Side-chain edits in an antibody Fv modelled against a Prevotella DUF3244 protein

The target was a DUF3244 domain-containing protein from Prevotella sp. P3-122, possibly a single domain of it. Its site comprised a short helix (R9 to F11), the following loop (T12 to R19), and neighboring strands bearing V48, I53, V78, Y80 and M85, with D51 in an adjoining loop.

Target sequence: MDIYLHFDRTFTELGGVVRTPPAPISVTQSDHVFTFAEYLAGETIEVVSDDTIVYTSIIGEDGTVVVPDDLTGDFTLVLYVGDKMYSAEVEL

Starting Fv: VH: QVQLQESGPGLVKPSQTLSLSCTVSGGSITGSISFWSWIRQYPGKGLEWIGYIFNNGKTKYNPSLKSRITISQHTSENQFSLKLNSVTVADTAVYYCARYKIDLKVRTTTAIWGQGTMVTVSS VL: QSVLTQPPSASGSPGQSVTISCTGTSSFDIDDKYVSWYQHHPGKAPKLIISEDNKRPSGVPDRFSGSKSGNTASLTVSGLQAEDEAEYYCSSSDSSRGLVFGGGTKLTVL

Predicted starting complex, target first:
């Protein structure tokens, strides 16, 4: 299942408007496995429930992140690339 | 309900380092996507942003103060701190700490401020 | 010297409406930036009352409203009440300055 992480903000700016936001980042989800493009290896992801960070990981060299099986339900997946923050709602 | 409380000396001599702490209660400093911020208000003047520290330890400082500022997280004490070097009488102000939290559902930033602490720089 | 200009004072009688302006400069144009508004009663914590030009945080009465047109943002306080007497600050940000505040407006309820 393809998921699109949309640009939220530059996380070092409070409340700024971006005139031309970066394009969304495509991610493939299969159950608890998220597959990113390989150039994103080493970037940080967070899984958020009700504004609480419940899981943090780094994208593997093969572009994959495996979220723990005990996290079930609706979450927000957050990706940091440089000083940019992208997010999407996901179901685990 | 998260609350923030500033603490530190009320009087500092010129050329010394001002050190302030902000204690967070009712929530965790590491549990949300937040900018932990310092702002000050001069006597008879408006507000000036000093800087913040983000969850990942990255900081941003007001360029006019940048060389004198250090903002740090102290996660074991659920606090964050401000150090301002080489103070002068011009640094006399009420100092506020604040949490700017990212609300991912409505894609906005919300803010909670402390009540402020007065710091006087005088011989 | 703030890049956001507010009038130093404003006033109104109970029940009336008052609008406080916040204007950027040519080098700090707020047309493409979000503006926030803060209410500050001296001796208390400043309170965010408007975020992202026109959004009210939970618990802020609907008599507070924000708008923006071009390089000028406005805070309107309708149905003016005695407790609205406070200092009001607009705020915005960009990558070079970080967070900036207007000079503040002292609102007096007559």
């Amino acid at each position: 299942m393809d998921i699109y992480l949309h640009f939220d903000r530059t996380f070092t700016e409070l409340g700024g408007v971006v005139r031309t936001p970066p394009a969304p980042i495509s991610v493939t989800q299969s159950d608890h496995v998220f597959t990113f493009a390989e150039y994103l290896a080493g970037e940080t992801i967070e899984v958020v429930s009700d504004d609480t960070i419940v899981y943090t990981s780094i994208i593997g060299e093969d572009g994959t992140v495996v979220v723990p099986d005990d996290l079930t339900g609706d979450f927000t997946l957050v990706l940091y690339v440089g000083d940019k923050m992208y997010s999407a709602e996901v179901e685990l | 309900q998260v609350q923030l409380q500033e603490s530190g000396p009320g009087l500092v001599k010129p050329s010394q380092t001002l050190s302030l702490s902000c204690t967070v209660s009712g929530g965790s400093i590491t549990g949300s996507i937040s900018f932990w911020s310092w702002i000050r208000q001069y006597p008879g003047k408006g507000l000036e942003w000093i800087g913040y520290i983000f969850n990942n330890g990255k900081t941003k400082y007001n360029p006019s103060l940048k060389s004198r500022i250090t903002i740090s997280q102290h996660t074991s004490e659920n606090q964050f701190s401000l150090k301002l070097n080489s103070v002068t009488v011009a640094d006399t102000a009420v100092y506020y700490c604040a949490r700017y939290k990212i609300d991912l559902k409505v894609r906005t930033t919300t803010a909670i401020w402390g009540q402020g602490t007065m710091v006087t720089v005088s011989s | 010297q703030s890049v956001l200009t507010q009038p130093p004072s404003a006033s109104g009688s109970p029940g009336q409406s008052v609008t406080i302006s916040c204007t950027g400069t040519s080098s700090f144009d707020i047309d493409d930036k979000y503006v926030s508004w803060y209410q500050h009663h001296p001796g208390k914590a400043p309170k965010l009352i408007i975020s992202e030009d026109n959004k009210r945080p939970s618990g802020v009465p609907d008599r507070f409203s924000g708008s923006k047109s071009g390089n000028t943002a406005s805070l309107t306080v309708s149905g003016l009440q005695a407790e609205d007497e406070a200092e009001y600050y607009c705020s915005s940000s960009d990558s070079s300055r970080g967070l900036v505040f207007g000079g503040g407006t002292k609102l007096t309820v007559l």

Residues are numbered sequentially along each chain. Binder residues are marked VH or VL, and unmarked residues belong to the target. Every structure and effect came from computer prediction, not from measurement. Each trial was compared with the parent sequence, the best design up to that point.

Trial 1. Variant VL K33G was predicted to be affinity-enhancing. This CDR-L1 position only grazed V17, whether as lysine or glycine, but the Fv shifted on the target. VH I33 gained packing against M85, VH I102 moved from R9 to F11, and VH K60 bonded to the G15 backbone, while VH F35 and VH Y52 lost contacts with T12. Glycine's small size and flexibility may have allowed a better overall fit. The edit was carried forward.

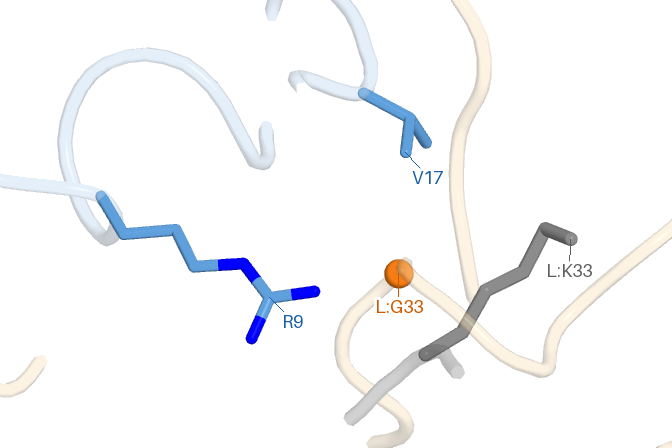
VL K33G is shown near R9 and V17, with the old side chain gray, the new one orange and target residues blue. In every panel, a dashed line is a polar contact in that particular model; a bond that most other predictions lack is treated as absent in the text.

Trial 2. The predicted interaction between the target and the VH T108P, VH T109I variant was essentially unaffected. Both CDR-H3 threonines had lain at the margin of the interface, near T10. The isoleucine packed against T10, whereas the proline made no lasting contact. Losses elsewhere, including VH I33 against V78 and the salt bridge from VL D29 to R19, may have offset the new packing. The parent sequence was retained.

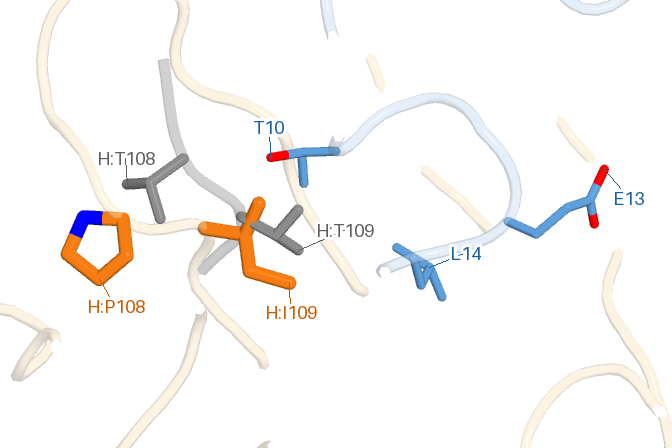
VH T108P and VH T109I are shown with T10, E13 and L14.

Trial 3. Due to VH D103Q, the modelled interaction was reinforced. The CDR-H3 aspartate had placed its negative charge close to that of D51, whereas the neutral glutamine merely brushed this residue. VH L104 gained packing on M85 and VH K105 on E89, although VH K101 lost its salt bridge to D51. Relief of charge repulsion was the likeliest cause, and the edit joined the parent sequence.

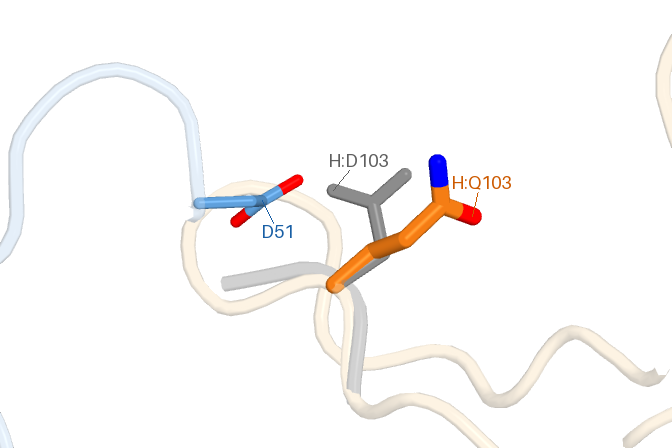
VH D103Q is shown beside D51.

Trial 4. Together, VH N55H and VH T108Q raised the predicted affinity. The CDR-H2 asparagine had scarcely reached I53, but histidine packed against I53 and E46 and formed a hydrogen bond with E46. Its flat ring, which carries polar nitrogens, suited a surface where a hydrophobic residue adjoined an acidic one. VH position 108 stayed in marginal contact with T10. The contacts thus pointed to the histidine, although it was not tested alone. Both edits were kept.

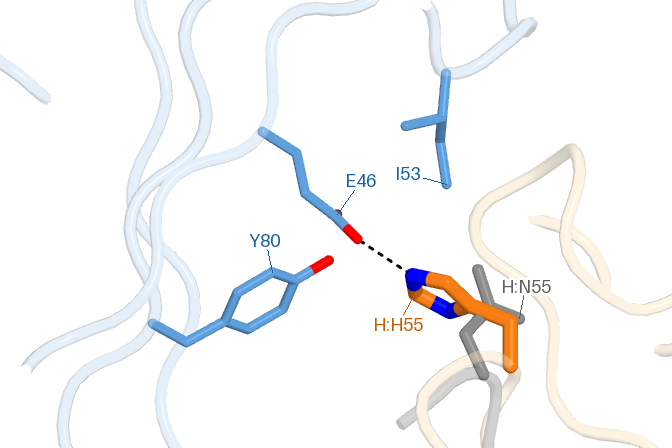
VH N55H is shown with E46, I53 and Y80.

Trial 5. Variant VL S93N was classed by the prediction as affinity-preserving. The CDR-L3 serine had formed a hydrogen bond with the E13 backbone. Asparagine kept that bond, also reached the T12 backbone and packed on L14. Either small polar residue evidently suited this loop, and the added contacts brought no clear advantage. The edit was not adopted.

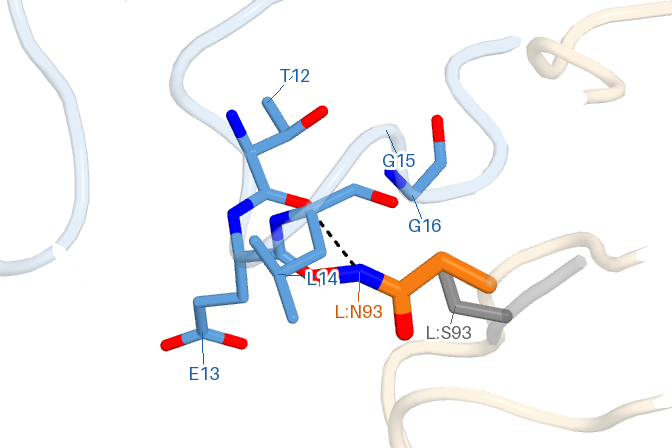
VL S93N is shown along the target loop from T12 to G16.

Trial 6. With VH L104S and VH Q108S, the computed interaction benefited. The CDR-H3 leucine had packed against V48, T76, V78 and M85 and made a backbone hydrogen bond to D51. Serine touched this area only lightly, and VH position 108 remained peripheral. However, VH K101 regained its salt bridge to D51, and VH R107 exchanged a salt bridge with D8 for a bond to the H6 backbone. A smaller residue at VH 104 may have let the loop settle differently, outweighing the lost packing. Both edits were carried forward.

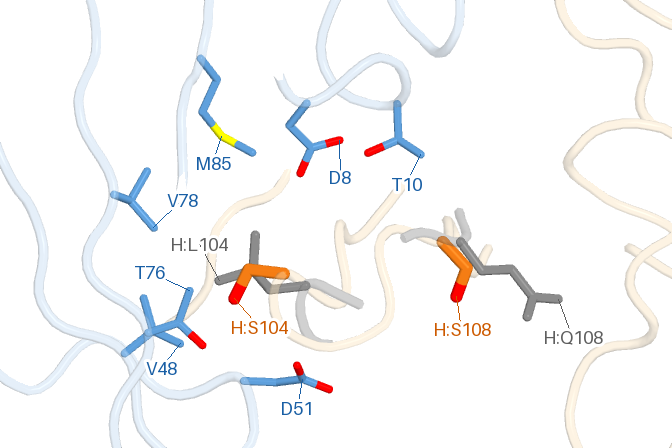
VH L104S and VH Q108S are shown with D8, T10, V48, D51, T76, V78 and M85.

Trial 7. Due to VH F35Y and VH R107S, the predicted interaction was undermined. The CDR-H1 tyrosine preserved the phenylalanine's packing on F11 and L14 and added a hydrogen bond to the F11 backbone. In CDR-H3, arginine had bonded to the backbones of H6, F7 and S87 and to the S87 side chain, whereas serine only skimmed T10. Loss of this network was the more plausible cause, but the trial could not separate the edits. Both were discarded.

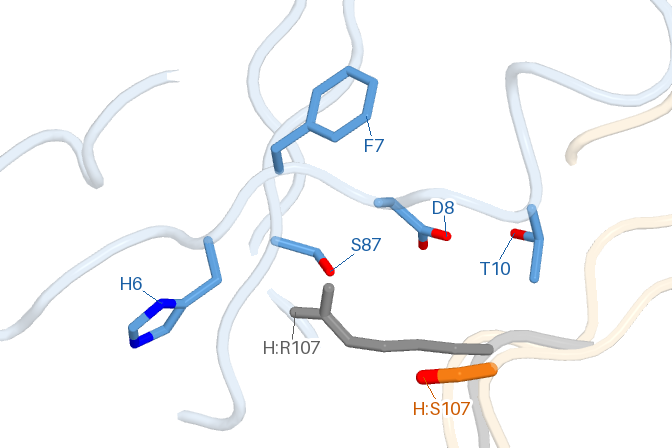
VH R107S is shown with H6, F7, D8, T10 and S87.

Trial 8. VH S104T left the predicted affinity about unchanged. Where serine had made only glancing contacts, threonine packed on T76 and formed a backbone hydrogen bond to D51, while VH R107 lost its bond to H6. The position appeared to accept either small hydroxyl-bearing side chain, and serine was retained.

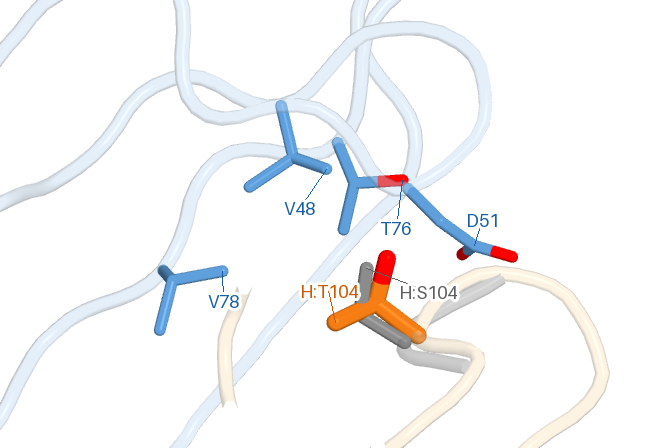
VH S104T is shown with V48, D51, T76 and V78.

Trial 9. The variant combining VH S108Q and VH T109I was modelled as affinity-preserving. Glutamine, like serine, hardly met T10, while isoleucine traded the threonine's faint contact with T10 for packing on E13. Around E13, a hydrogen bond from VL S36 appeared and one from VL S93 disappeared. These exchanges seemed to balance, and the parent sequence stood.

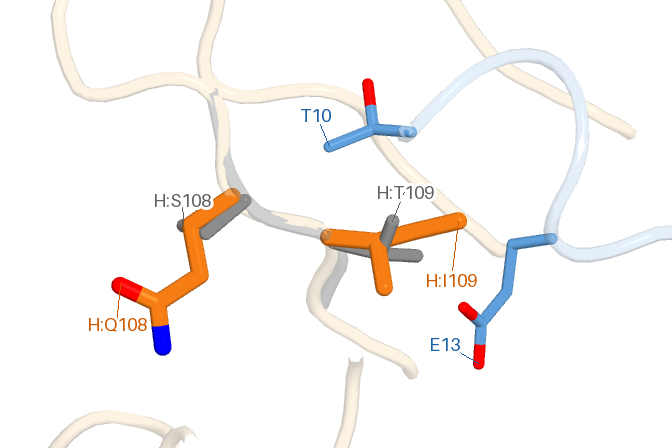
VH S108Q and VH T109I are shown with T10 and E13.

Trial 10. The computed interaction between the target and the VH S108Q variant was largely unaffected. Neither side chain did more than graze T10, and new contacts elsewhere, such as a hydrogen bond from VH Q103 to D51, made no clear difference. Because this edit reversed part of trial 6 without penalty, that earlier gain was most likely due to VH L104S. Serine was kept at VH 108.

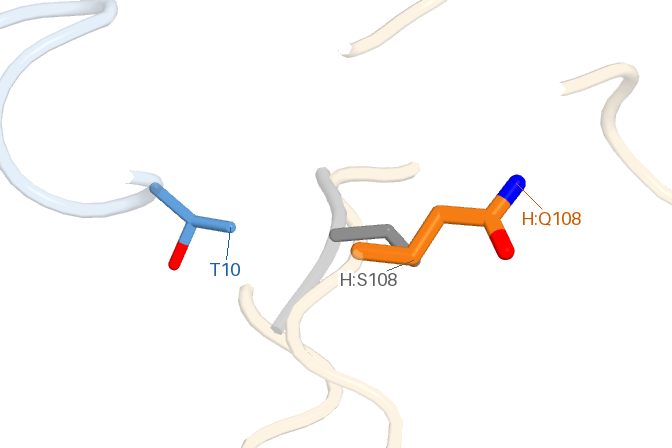
VH S108Q is shown beside T10.

Trial 11. With VH T109I alone, the modelled interaction was essentially undisturbed. Threonine had brushed T10, and isoleucine brushed both T10 and L14, while VL L99 lost its packing on L14. As in trials 2 and 9, a more hydrophobic residue at this edge of CDR-H3 brought no evident benefit. The edit was set aside.

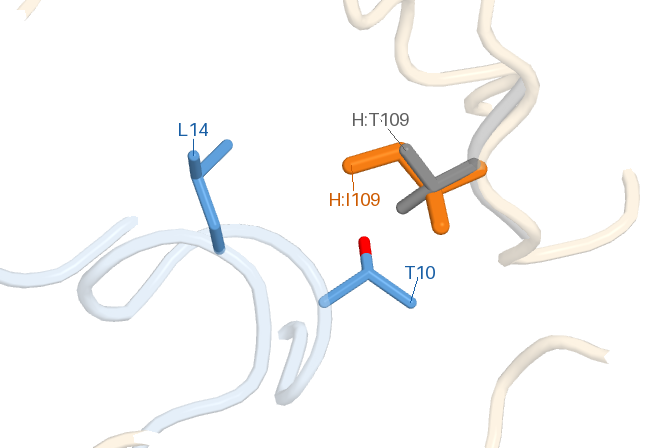
VH T109I is shown with T10 and L14.

Trial 12. In combination, VH S32K and VL Y34S lowered the predicted affinity. In CDR-H1, lysine replaced a weakly engaged serine, packing on D51 and bonding to T52, but VH K101 lost its own packing on D51. In CDR-L1, tyrosine had packed on R9 and G15 and paired its backbone with that of G15, and serine kept none of these interactions. Removing the ring probably weakened the hold on the target loop, although the lysine could also have contributed. Neither edit was kept.

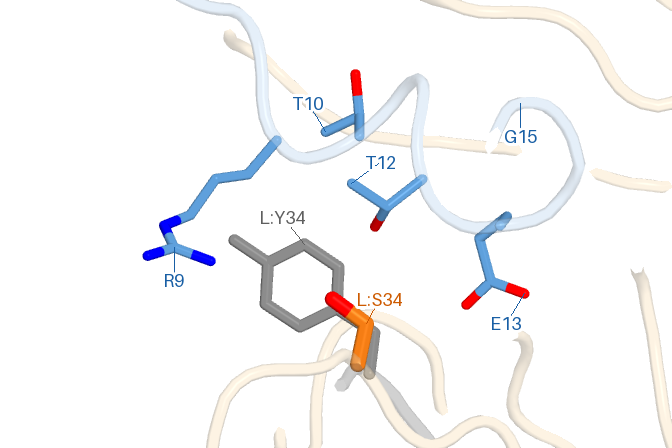
VL Y34S is shown with R9, T10, T12, E13 and G15.

Trial 13. The variant carrying VH R107A and VL D29P was predicted to be affinity-lowering. Alanine, which has no side-chain donors, lost the arginine's hydrogen bonds to H6, F7 and S87. The CDR-L1 edit only exchanged a faint contact with V17 for one with R19. Suspicion again fell on the missing arginine, although an effect of proline on loop shape could not be excluded. The parent sequence was retained.

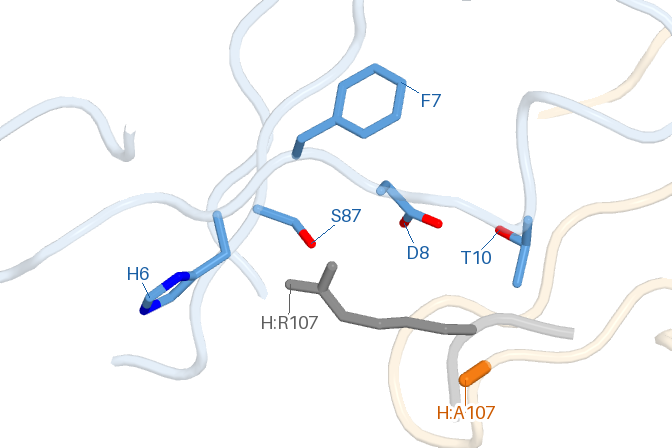
VH R107A is shown with H6, F7, D8, T10 and S87.

Trial 14. With VH R107S alone, the predicted interaction suffered. The bonds to H6, F7 and S87 vanished again, and new contacts from VH S104 to T76 and from VL Y34 and VL S36 to E13 did not compensate. This isolated the arginine's contribution, which probably depended on its reach and on a guanidinium group able to serve several acceptors at once. It also showed that trial 7 need not have reflected any harm from VH F35Y. The arginine stayed.

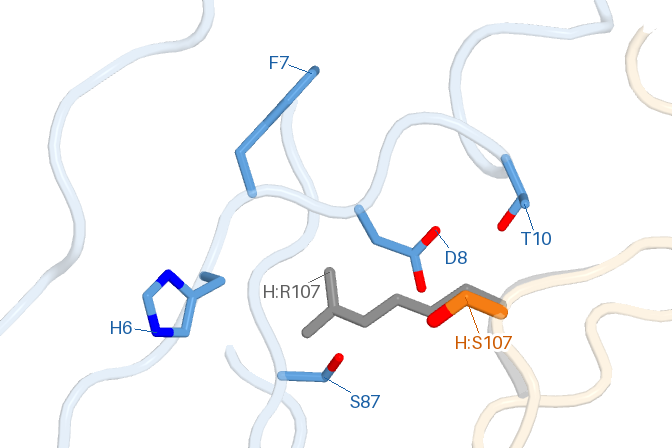
VH R107S is shown with H6, F7, D8, T10 and S87.

Trial 15. Due to VH G31E and VL S93R, the modelled interaction was severely undermined. The CDR-H1 glycine had formed a backbone-to-backbone hydrogen bond with I53. Glutamate lost it and lay near the acidic D51, while VH I33 lost its packing on I53 and V78, and VH H55 its packing on I53. In CDR-L3, arginine replaced the serine's bonds to the E13 and G16 backbones with a bond to the L14 backbone and packing on L14 and G15. Displacement of CDR-H1 offered a plausible explanation, but either bulky residue could have been at fault. Both were rejected.

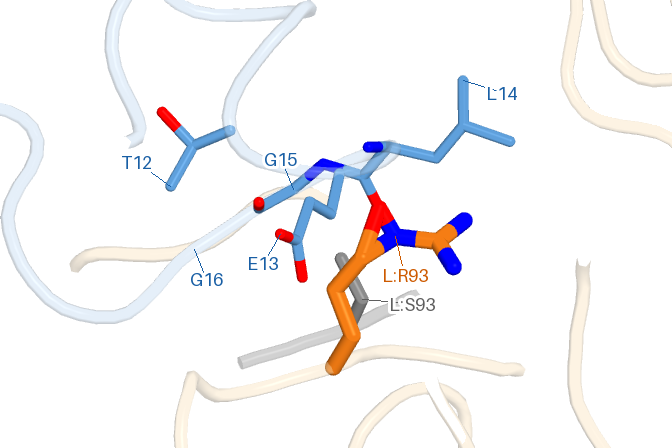
VL S93R is shown along the target loop from T12 to G16.

Trial 16. VH I33L lowered the computed affinity. The CDR-H1 isoleucine had packed against I53, V78 and M85, whereas leucine missed V78, and VH R107 also lost its bond to H6. Since the two side chains are isomers, shape probably mattered here, with branching close to the backbone fitting the patch better. Isoleucine was retained.

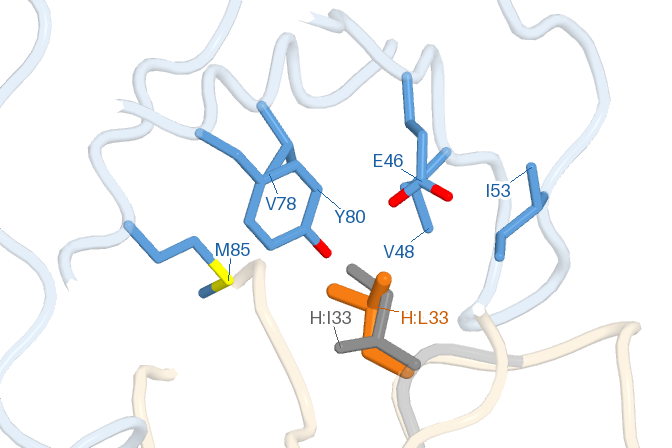
VH I33L is shown with E46, V48, I53, V78, Y80 and M85.

The best design was the one from trial 6. It differed from the start by VL K33G and by VH N55H, VH D103Q, VH L104S and VH T108S. Its interface was modelled with confidence, and its predicted binding was far better than that of the starting Fv.

Final Fv: VH: QVQLQESGPGLVKPSQTLSLSCTVSGGSITGSISFWSWIRQYPGKGLEWIGYIFHNGKTKYNPSLKSRITISQHTSENQFSLKLNSVTVADTAVYYCARYKIQSKVRSTTAIWGQGTMVTVSS VL: QSVLTQPPSASGSPGQSVTISCTGTSSFDIDDGYVSWYQHHPGKAPKLIISEDNKRPSGVPDRFSGSKSGNTASLTVSGLQAEDEAEYYCSSSDSSRGLVFGGGTKLTVL

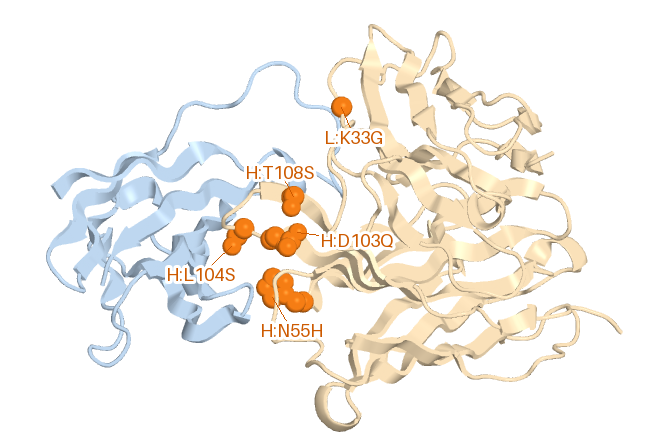
The final complex is shown with the target pale blue, the binder pale orange and the side chains that differ from the start as orange spheres.

On the target's strands, the predictions favored isoleucine at VH 33 against I53, V78 and M85, and arginine at VH 107 to bond with H6, F7 and S87. Less directly, they supported glycine at VH 31 for backbone pairing with I53 and histidine at VH 55 beside E46. Near D51, they favored a neutral residue at VH 103 and a small polar one at VH 104, with VH K101 supplying the opposite charge.

Along the helix and loop, the preferred design covered F11 and L14 with aromatic and aliphatic side chains, including VH F35, VH F54, VH Y100 and VH I102. It placed tyrosine at VL 34 against R9 and G15, glycine at VL 33, and a small polar residue at VL 93. VH positions 108 and 109 tolerated the substitutions tried. The predictions argued against acidic residues near D51, shortening VH R107, replacing VH I33 with leucine, and introducing bulky residues at VH 31 and VL 93 together.